How can an antibody grip a mostly helical surface where greasy side chains lie among charged ones? It must cover the hydrocarbon without leaving buried charges unpaired. The target here is an anti-sigma factor antagonist from a Rhodospirillales bacterium, and the binder is an antibody Fv.

Target sequence: MDLPSETTGDIVIISPAGRIDHNSAEVFTDAIVSHVDNCAESNQKAIIDMSGVTYMSSVGLRALMIAAKRSKELDVQIVVAGMQPEMKEIFEISRFHLIFDTYASVFDATTELSQ

Starting antibody: VH: QVQLPESGPRLVKPSETLSLTCSVSGELDPEAINLWTWIRQHPGKGLEWIGNIAPDVGAKYSPSLKTRLTISIDTSKNQFYLRLNSATAADTAVYYCARYQLLIWLEIDFFNAIDVWGQGTTVTVSS VL: DIVMTQSPLSLPVTPGEPASISCRSSQSLQTSNGRNLLDWYLQKPGQSPQLLIYLASNRFSGVPDRFSGSGSGTYFTLKISRVEAEDVGVYYCMQSLQLPLTFGQGTKVEIK

Structure prediction before any mutation:
């Protein structure tokens, strides 16, 4: 799974898509951690644009925790944006909305991180 | 059984830093995410969430206290900490540490709640 | 911030009789799939709070079945079918839909 990204100023927007489950979680984990490492080298902040993600299993949620741990180690700010209704439910039930900074849109997240 | 005793000074002078320690004892589920939480209770009043820390992610703070508040953790000592700078009389309260336990099994969402509380420690901010 | 409002604030009860406590939120606590992120706690005299009910209606382990929770959206109820002397204390609702986590003011249940 490739994670397309775009850069706007010091912000990198990482855009996973589809389902993140047992079949894709390891590749997803490796890819998102690589983006965090690159953000650290370039002194950038990261937005995970979830608008293309239709489902995430518990293994996918663990991948987000791994990415968060790496971002903390490297002092990279990472936020989540644009969740579809099914993903928002997964975050709310898991209480991941109490752990991560979440935004309704990439635009809102970009605005907040540009301050 | 998990226990969360609080410790620290019971009397703090105004403008000084209120500092508390919560010691975590007992067996922890390695598959659970624990939000290590501070909650306070003012004299004769209800409960106020102060903030929490997830060890691998970081801290979240009550907006009303955010500018004065630091929550940190030392996993090698099984302790987490509260620092509240520039204390005033309004910070006089009983302070609780607590565990907000998260299970990330979407099929089995039975316990995403605060399931363990410390005994509480009274802190008075006074001259 | 989500404001949690409890009623009544004081509830004198006779042992053996039912009791009911309400909790209202300033906005819906319901997820898109209908789950309510509302918990109930009891603080007995001289003790720390303890969990009673999570997700509006699920009893925590070891909580007697005389306690029940119900409600959805913005209005929730905790009921004690037959109050016992050990049920005295202050009852709090709490929401976990958004930060900051917020509690109701508490309802003090006393034997009259």
């Amino acid at each position: 799974m490739d994670l397309p990204s775009e850069t706007t100023g010091d912000i990198v927007i990482i855009s996973p898509a589809g389902r993140i489950d047992h079949n894709s979680a390891e590749v997803f984990t490796d890819a998102i951690v690589s983006h965090v490492d690159n953000c650290a080298e370039s002194n950038q902040k990261a937005i995970i644009d979830m608008s293309g993600v239709t489902y995430m299993s518990s293994v996918g949620l663990r991948a987000l925790m791994i990415a968060a741990k790496r971002s903390k180690e490297l002092d990279v700010q990472i936020v989540v944006a644009g969740m579809q209704p099914e993903m928002k439910e997964i975050f709310e039930i898991s209480r991941f909305h109490l752990i991560f900074d979440t935004y309704a849109s990439v635009f809102d997240a970009t605005t907040e991180l540009s301050q | 059984q998990v226990q969360l005793p609080e410790s620290g000074p019971r009397l703090v002078k105004p403008s000084e830093t209120l500092s508390l320690t919560c010691s975590v004892s007992g067996e922890l589920d390695p598959e659970a995410i624990n939000l290590w939480t501070w909650i306070r209770q003012h004299p004769g009043k209800g409960l106020e969430w102060i903030g929490n820390i997830a060890p691998d992610v970081g801290a979240k703070y009550s907006p009303s206290l955010k500018t004065r508040l630091t929550i940190s953790i030392d996993t090698s000592k099984n302790q987490f900490y509260l620092r509240l700078n520039s204390a005033t009389a309004a910070d006089t309260a009983v302070y609780y540490c607590a565990r907000y336990q998260l299970l990330i099994w979407l099929e089995i969402d039975f316990f995403n709640a605060i399931d363990v509380w410390g005994q509480g420690t009274t802190v008075t901010v006074s001259s | 911030d989500i404001v949690m409002t409890q009623s009544p604030l004081s509830l004198p009860v006779t042992p053996g009789e039912p009791a009911s406590i309400s909790c209202r939120s300033s906005q819906s606590l319901q997820t898109s799939n209908g789950r309510n992120l509302l918990d109930w706690y009891l603080q007995k005299p001289g003790q720390s709070p303890q969990l009673l009910i999570y997700l509006a209606s699920n009893r925590f382990s070891g909580v007697p079945d005389r306690f029940s929770g119900s409600g959805s959206g913005t209005y929730f109820t905790l009921k004690i079918s037959r109050v016992e002397a050990e049920d005295v204390g202050v009852y709090y609702c709490m929401q976990s839909l958004q930060l900051p986590l917020t509690f109701g003011q508490g309802t003090k249940v006393e034997i009259k």

Residues are numbered sequentially along each chain, not by an antibody convention. All structures and binding changes here are computed predictions, not experimental observations. Each variant is compared with the parent sequence, the best design so far.

Problem: What does heavy-chain P55V + light-chain L99F do? The proline's backbone hydrogen-bonds to target K72, and the leucine rests on target L98.

Solution: Predicted binding is much weaker. V55 has no lasting contact, F99 lies against target R95, and the pose shifts, breaking the salt bridge from heavy-chain E31 to target R62. Either a looser loop or a bulkier ring could be responsible.

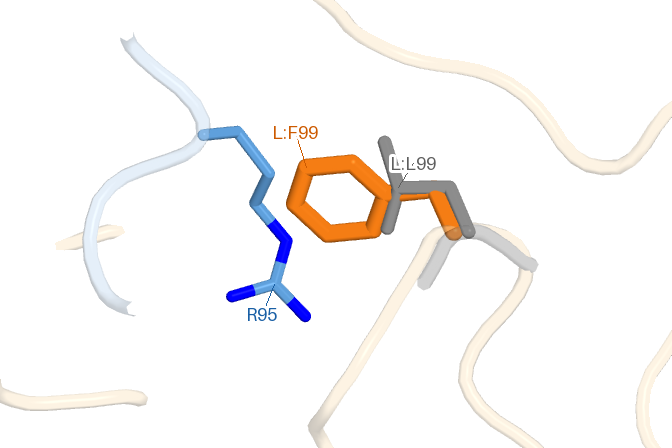
Light-chain L99F near target R95, with the old binder overlaid on the new pose, the old side chain gray, the new one orange and target residues blue. The close-ups each come from a single predicted structure, whose polar contacts are dashed; the text follows the consensus of the predictions, so the two can differ.

Problem: How does heavy-chain N112Q fare? This CDR-H3 asparagine hydrogen-bonds to the backbone of target I93, lies against target R95 and bonds to it through its own backbone.

Solution: The change is expected to reduce affinity sharply. No reliable pose emerges. Glutamine's extra methylene may carry the amide past its partner.

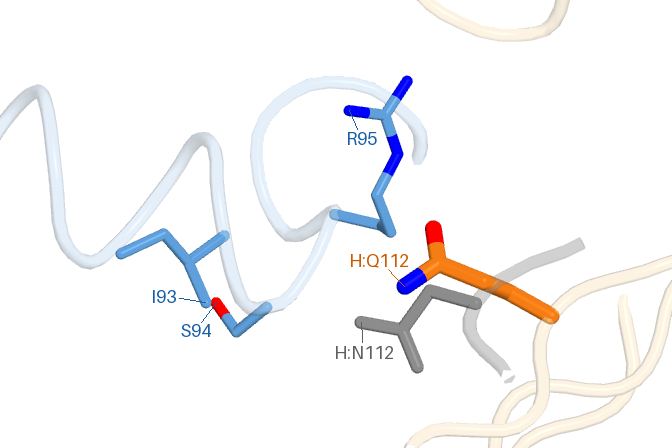
Heavy-chain N112Q with target I93, S94 and R95.

Problem: What happens with light-chain T31F? This CDR-L1 threonine hydrogen-bonds to target E89 and touches target E92.

Solution: The variant is expected to be a far weaker binder, and its placement is uncertain. A large ring with no hydroxyl probably suits these two carboxylates poorly.

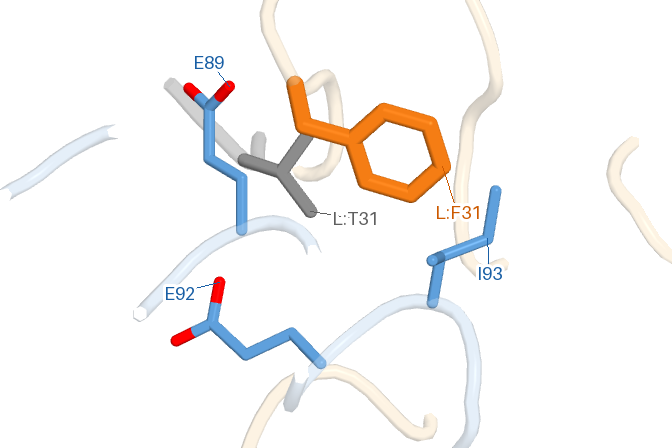
Light-chain T31F with target E89, E92 and I93.

Problem: What comes of heavy-chain I104L + light-chain N33Y? The isoleucine contacts target R62 and F96, while the asparagine lies on target E89 and bonds to it through its backbone.

Solution: Predicted binding is stronger, and this variant becomes the parent sequence. Both positions keep their contacts, while L104 adds target L61 and Y33 adds target E86. Broader coverage is the likely benefit, though neither change can be credited alone.

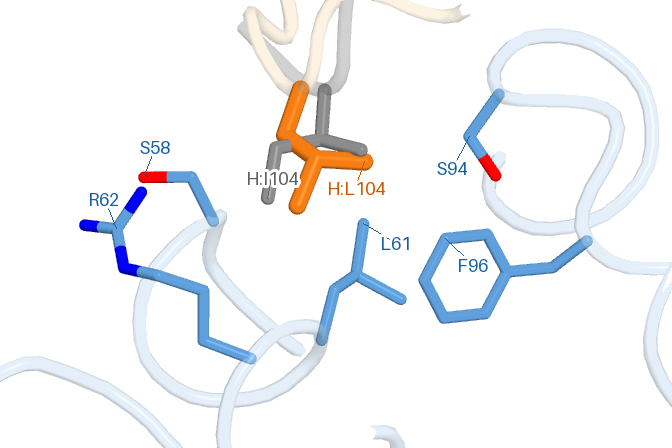
Heavy-chain I104L with target S58, L61, R62, S94 and F96.

Problem: What about heavy-chain L104I + light-chain T31S? The leucine touches target L61, R62 and F96. The threonine hydrogen-bonds to target E89 and sits against both E89 and E92.

Solution: Together they are expected to reduce affinity greatly. I104 trades target R62 for S94, and S31 keeps the hydrogen bond but no longer packs against E89. Light-chain S32 gains contacts, yet a looser fit at either changed position may outweigh them.

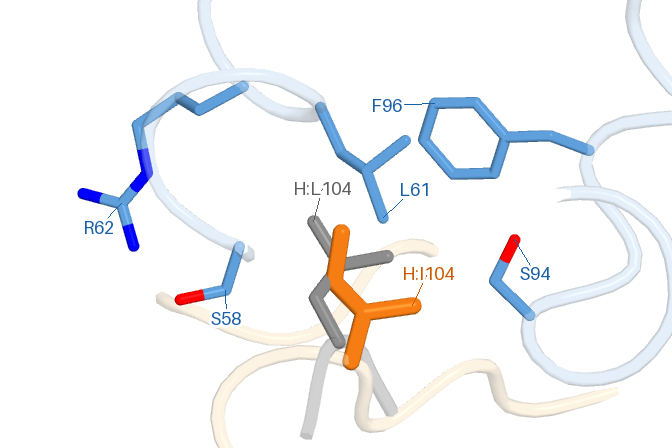
Heavy-chain L104I with target S58, L61, R62, S94 and F96.

Problem: What is the effect of heavy-chain F110G? In the parent sequence, this CDR-H3 ring leans on target I93 and S94.

Solution: The variant is expected to be a stronger binder and is carried forward. Glycine makes no persistent target contact, so the contacts do not explain the gain. Removing the ring may relieve crowding or let the loop bend more easily.

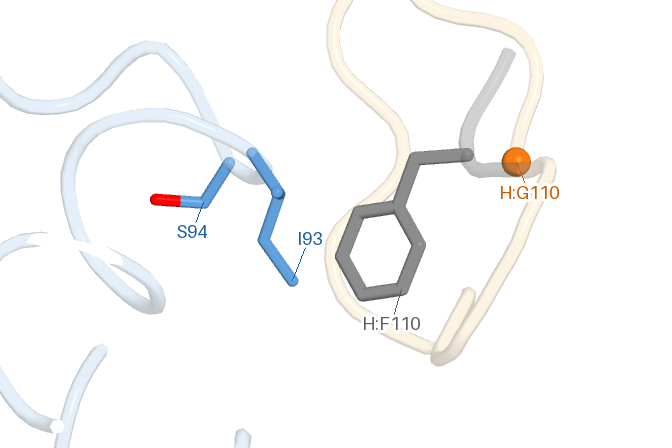
Heavy-chain F110G with target I93 and S94.

Problem: How does heavy-chain D56Y affect binding? This CDR-H2 aspartate rests against target K69.

Solution: Predicted binding is far weaker. Tyrosine still touches K69, but heavy-chain P55 loses its backbone hydrogen bond to target K72. A small, negative side chain probably suits this lysine-bearing edge better than a ring.

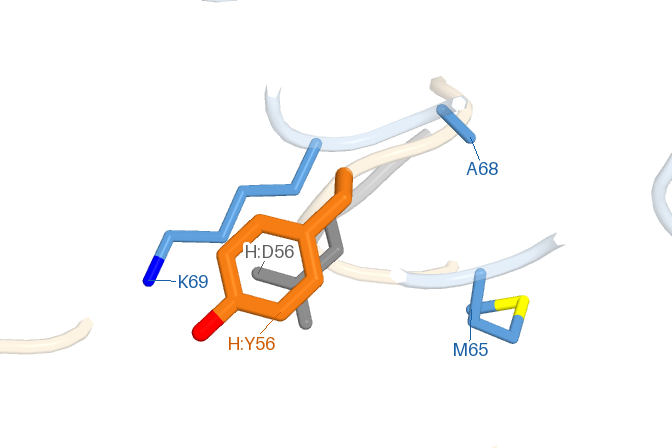
Heavy-chain D56Y with target M65, A68 and K69.

Problem: What follows from light-chain S96Q? The backbone of this CDR-L3 serine hydrogen-bonds to target H97.

Solution: This change is expected to reduce affinity. Glutamine bonds to target R95 instead, while heavy-chain N112 loses its backbone bond to R95 and light-chain T31 its bond to target E89. The longer side chain seems to disturb an existing network.

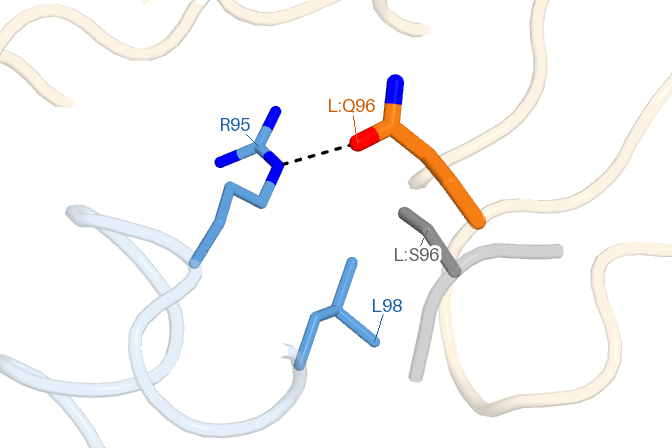
Light-chain S96Q with target R95 and L98.

Problem: How does light-chain T31F behave in the current parent sequence? The threonine still bonds to target E89 and touches target E92.

Solution: Predicted binding is again much weaker, with no trustworthy pose. The same result in two backgrounds suggests that the difficulty is local to this acidic patch.

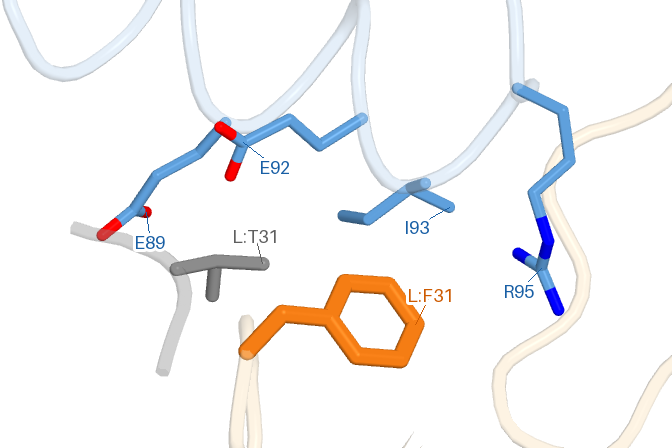
Light-chain T31F with target E89, E92, I93 and R95.

Problem: What does light-chain R35I + L55M do? The arginine forms a salt bridge with target E89 and contacts target I93, while the leucine only grazes target R95.

Solution: The variant is expected to be a weaker binder. I35 retains the I93 contact, and M55 remains marginal. The missing salt bridge is the likeliest cause, although the changes are not tested separately.

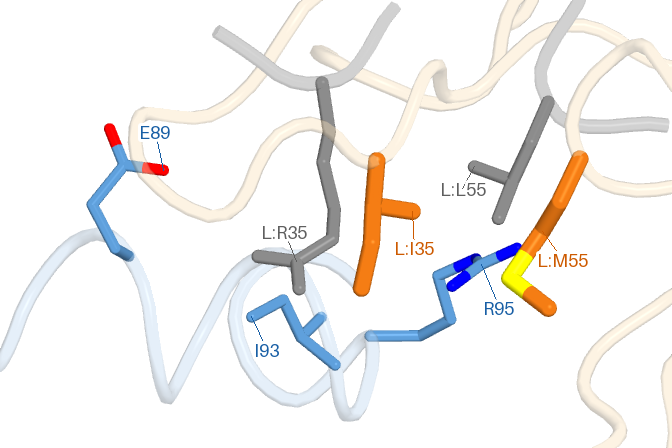
Light-chain R35I + L55M with target E89, I93 and R95.

Problem: What happens with heavy-chain D56F, which replaces the aspartate lying against target K69?

Solution: A large reduction in affinity is expected. Phenylalanine touches target M65 as well as K69, but the bond from heavy-chain P55 to target K72 disappears again. Both aromatics remove a negative charge and add bulk, and either effect could matter.

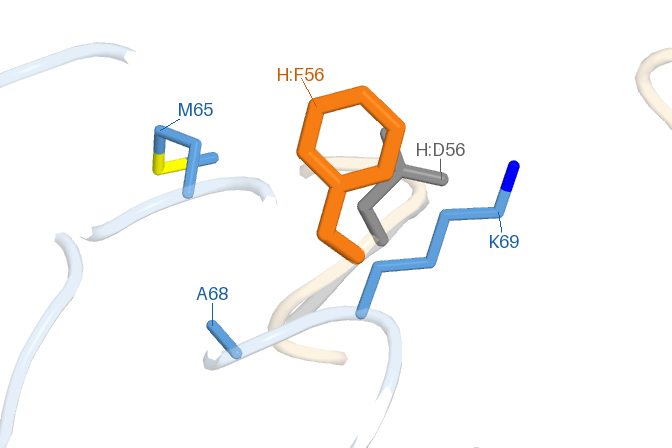
Heavy-chain D56F with target M65, A68 and K69.

Problem: How does light-chain L37W fare? The leucine only brushes target E92, R95 and H97.

Solution: Predicted binding is much weaker. Tryptophan settles against target R95, while heavy-chain Y100 loses both its hydrogen bond and its packing there. Despite some new contacts elsewhere, the indole appears to displace a better partner for the arginine.

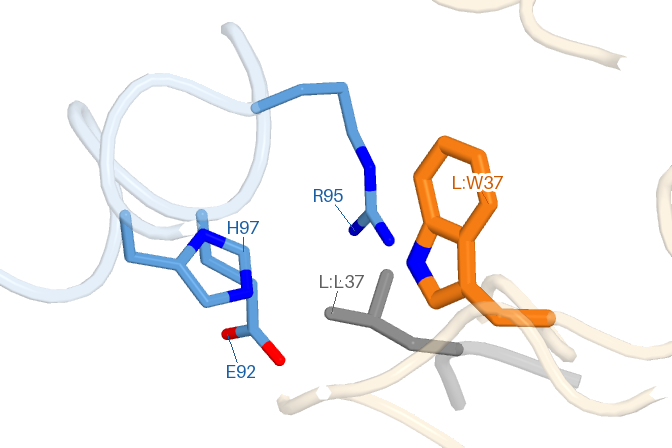
Light-chain L37W with target E92, R95 and H97.

Problem: What comes of light-chain T31R, replacing the threonine that bonds to target E89 and touches target E92?

Solution: It is expected to reduce affinity. Arginine forms a salt bridge with target E92 and lies along E89 and I93, but the hydrogen bond to E89 is gone. Light-chain Y33 also loses its contact with target E86 and its backbone bond to E89. The charge suits the patch, but the length probably unsettles the loop.

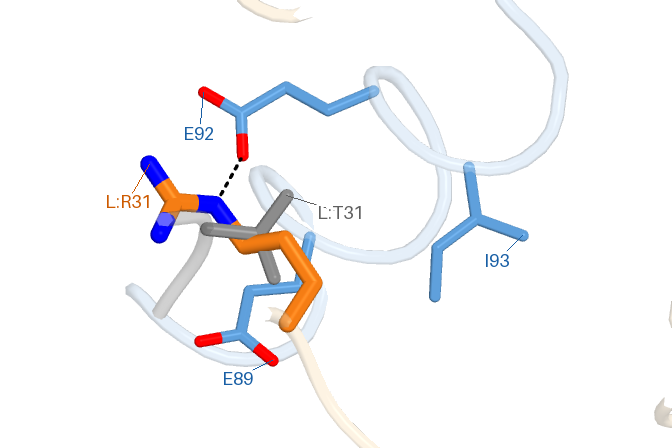
Light-chain T31R with target E89, E92 and I93.

Problem: What is the effect of heavy-chain F111P? This CDR-H3 phenylalanine has no sustained contact with the target.

Solution: The change is expected to enhance affinity and is kept. Proline has no sustained contact either, so any benefit is presumably indirect. It may stiffen the loop between heavy-chain G110 and N112 in a useful shape.

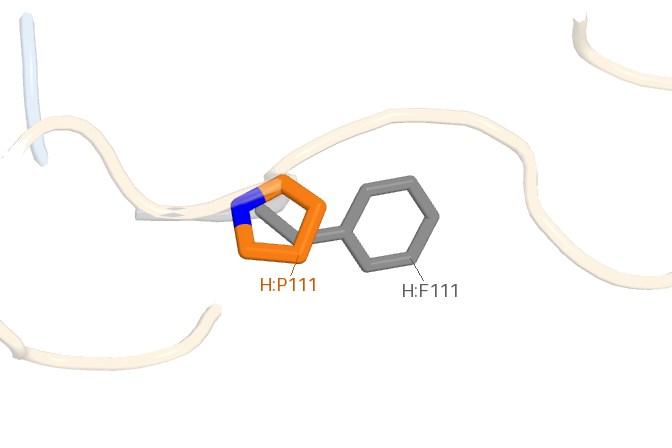
Heavy-chain F111P, with no target residue close enough to be drawn.

The best design combines heavy-chain I104L + F110G + F111P with light-chain N33Y. Its predicted binding is much stronger than that of the starting antibody, and its interface is modelled with confidence.

Final antibody: VH: QVQLPESGPRLVKPSETLSLTCSVSGELDPEAINLWTWIRQHPGKGLEWIGNIAPDVGAKYSPSLKTRLTISIDTSKNQFYLRLNSATAADTAVYYCARYQLLLWLEIDGPNAIDVWGQGTTVTVSS VL: DIVMTQSPLSLPVTPGEPASISCRSSQSLQTSYGRNLLDWYLQKPGQSPQLLIYLASNRFSGVPDRFSGSGSGTYFTLKISRVEAEDVGVYYCMQSLQLPLTFGQGTKVEIK

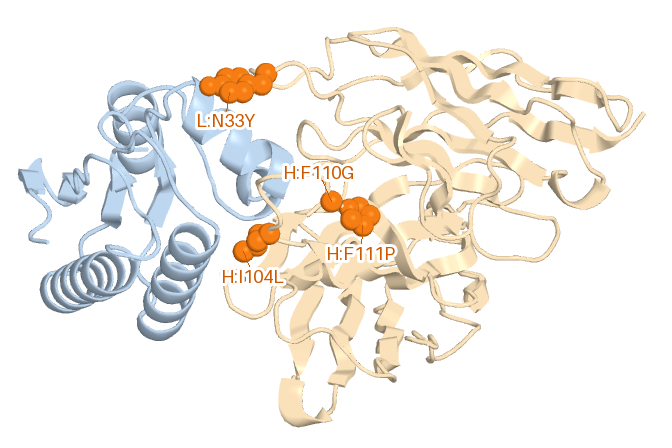
The final complex, with the target pale blue, the binder pale orange and side chains that differ from the start as orange spheres.

For this target, the predictions favor aliphatic side chains over the greasy surface: heavy-chain I33, L35, V57, L104 and L106 cover target L61, M65, I90, I93, F96 and I99, while light-chain L99 and L101 meet target L98. Target R95 is held by heavy-chain Y100 and the short amide residue N112, and target H97 by the backbone of light-chain S96 and L97.

Around target E86, E89 and E92, the favored light-chain set is a compact hydroxyl at 31, tyrosine at 33 and a positive charge at 35. Heavy-chain E31 and K60 pair with target R62 and D101, and aspartate is preferred to aromatics at heavy-chain 56, beside target K69. Glycine and proline at heavy-chain 110 and 111 probably help through loop shape. The predictions disfavor extra bulk at light-chain 31 and longer side chains crowding target R95, where a new contact can cost several established ones.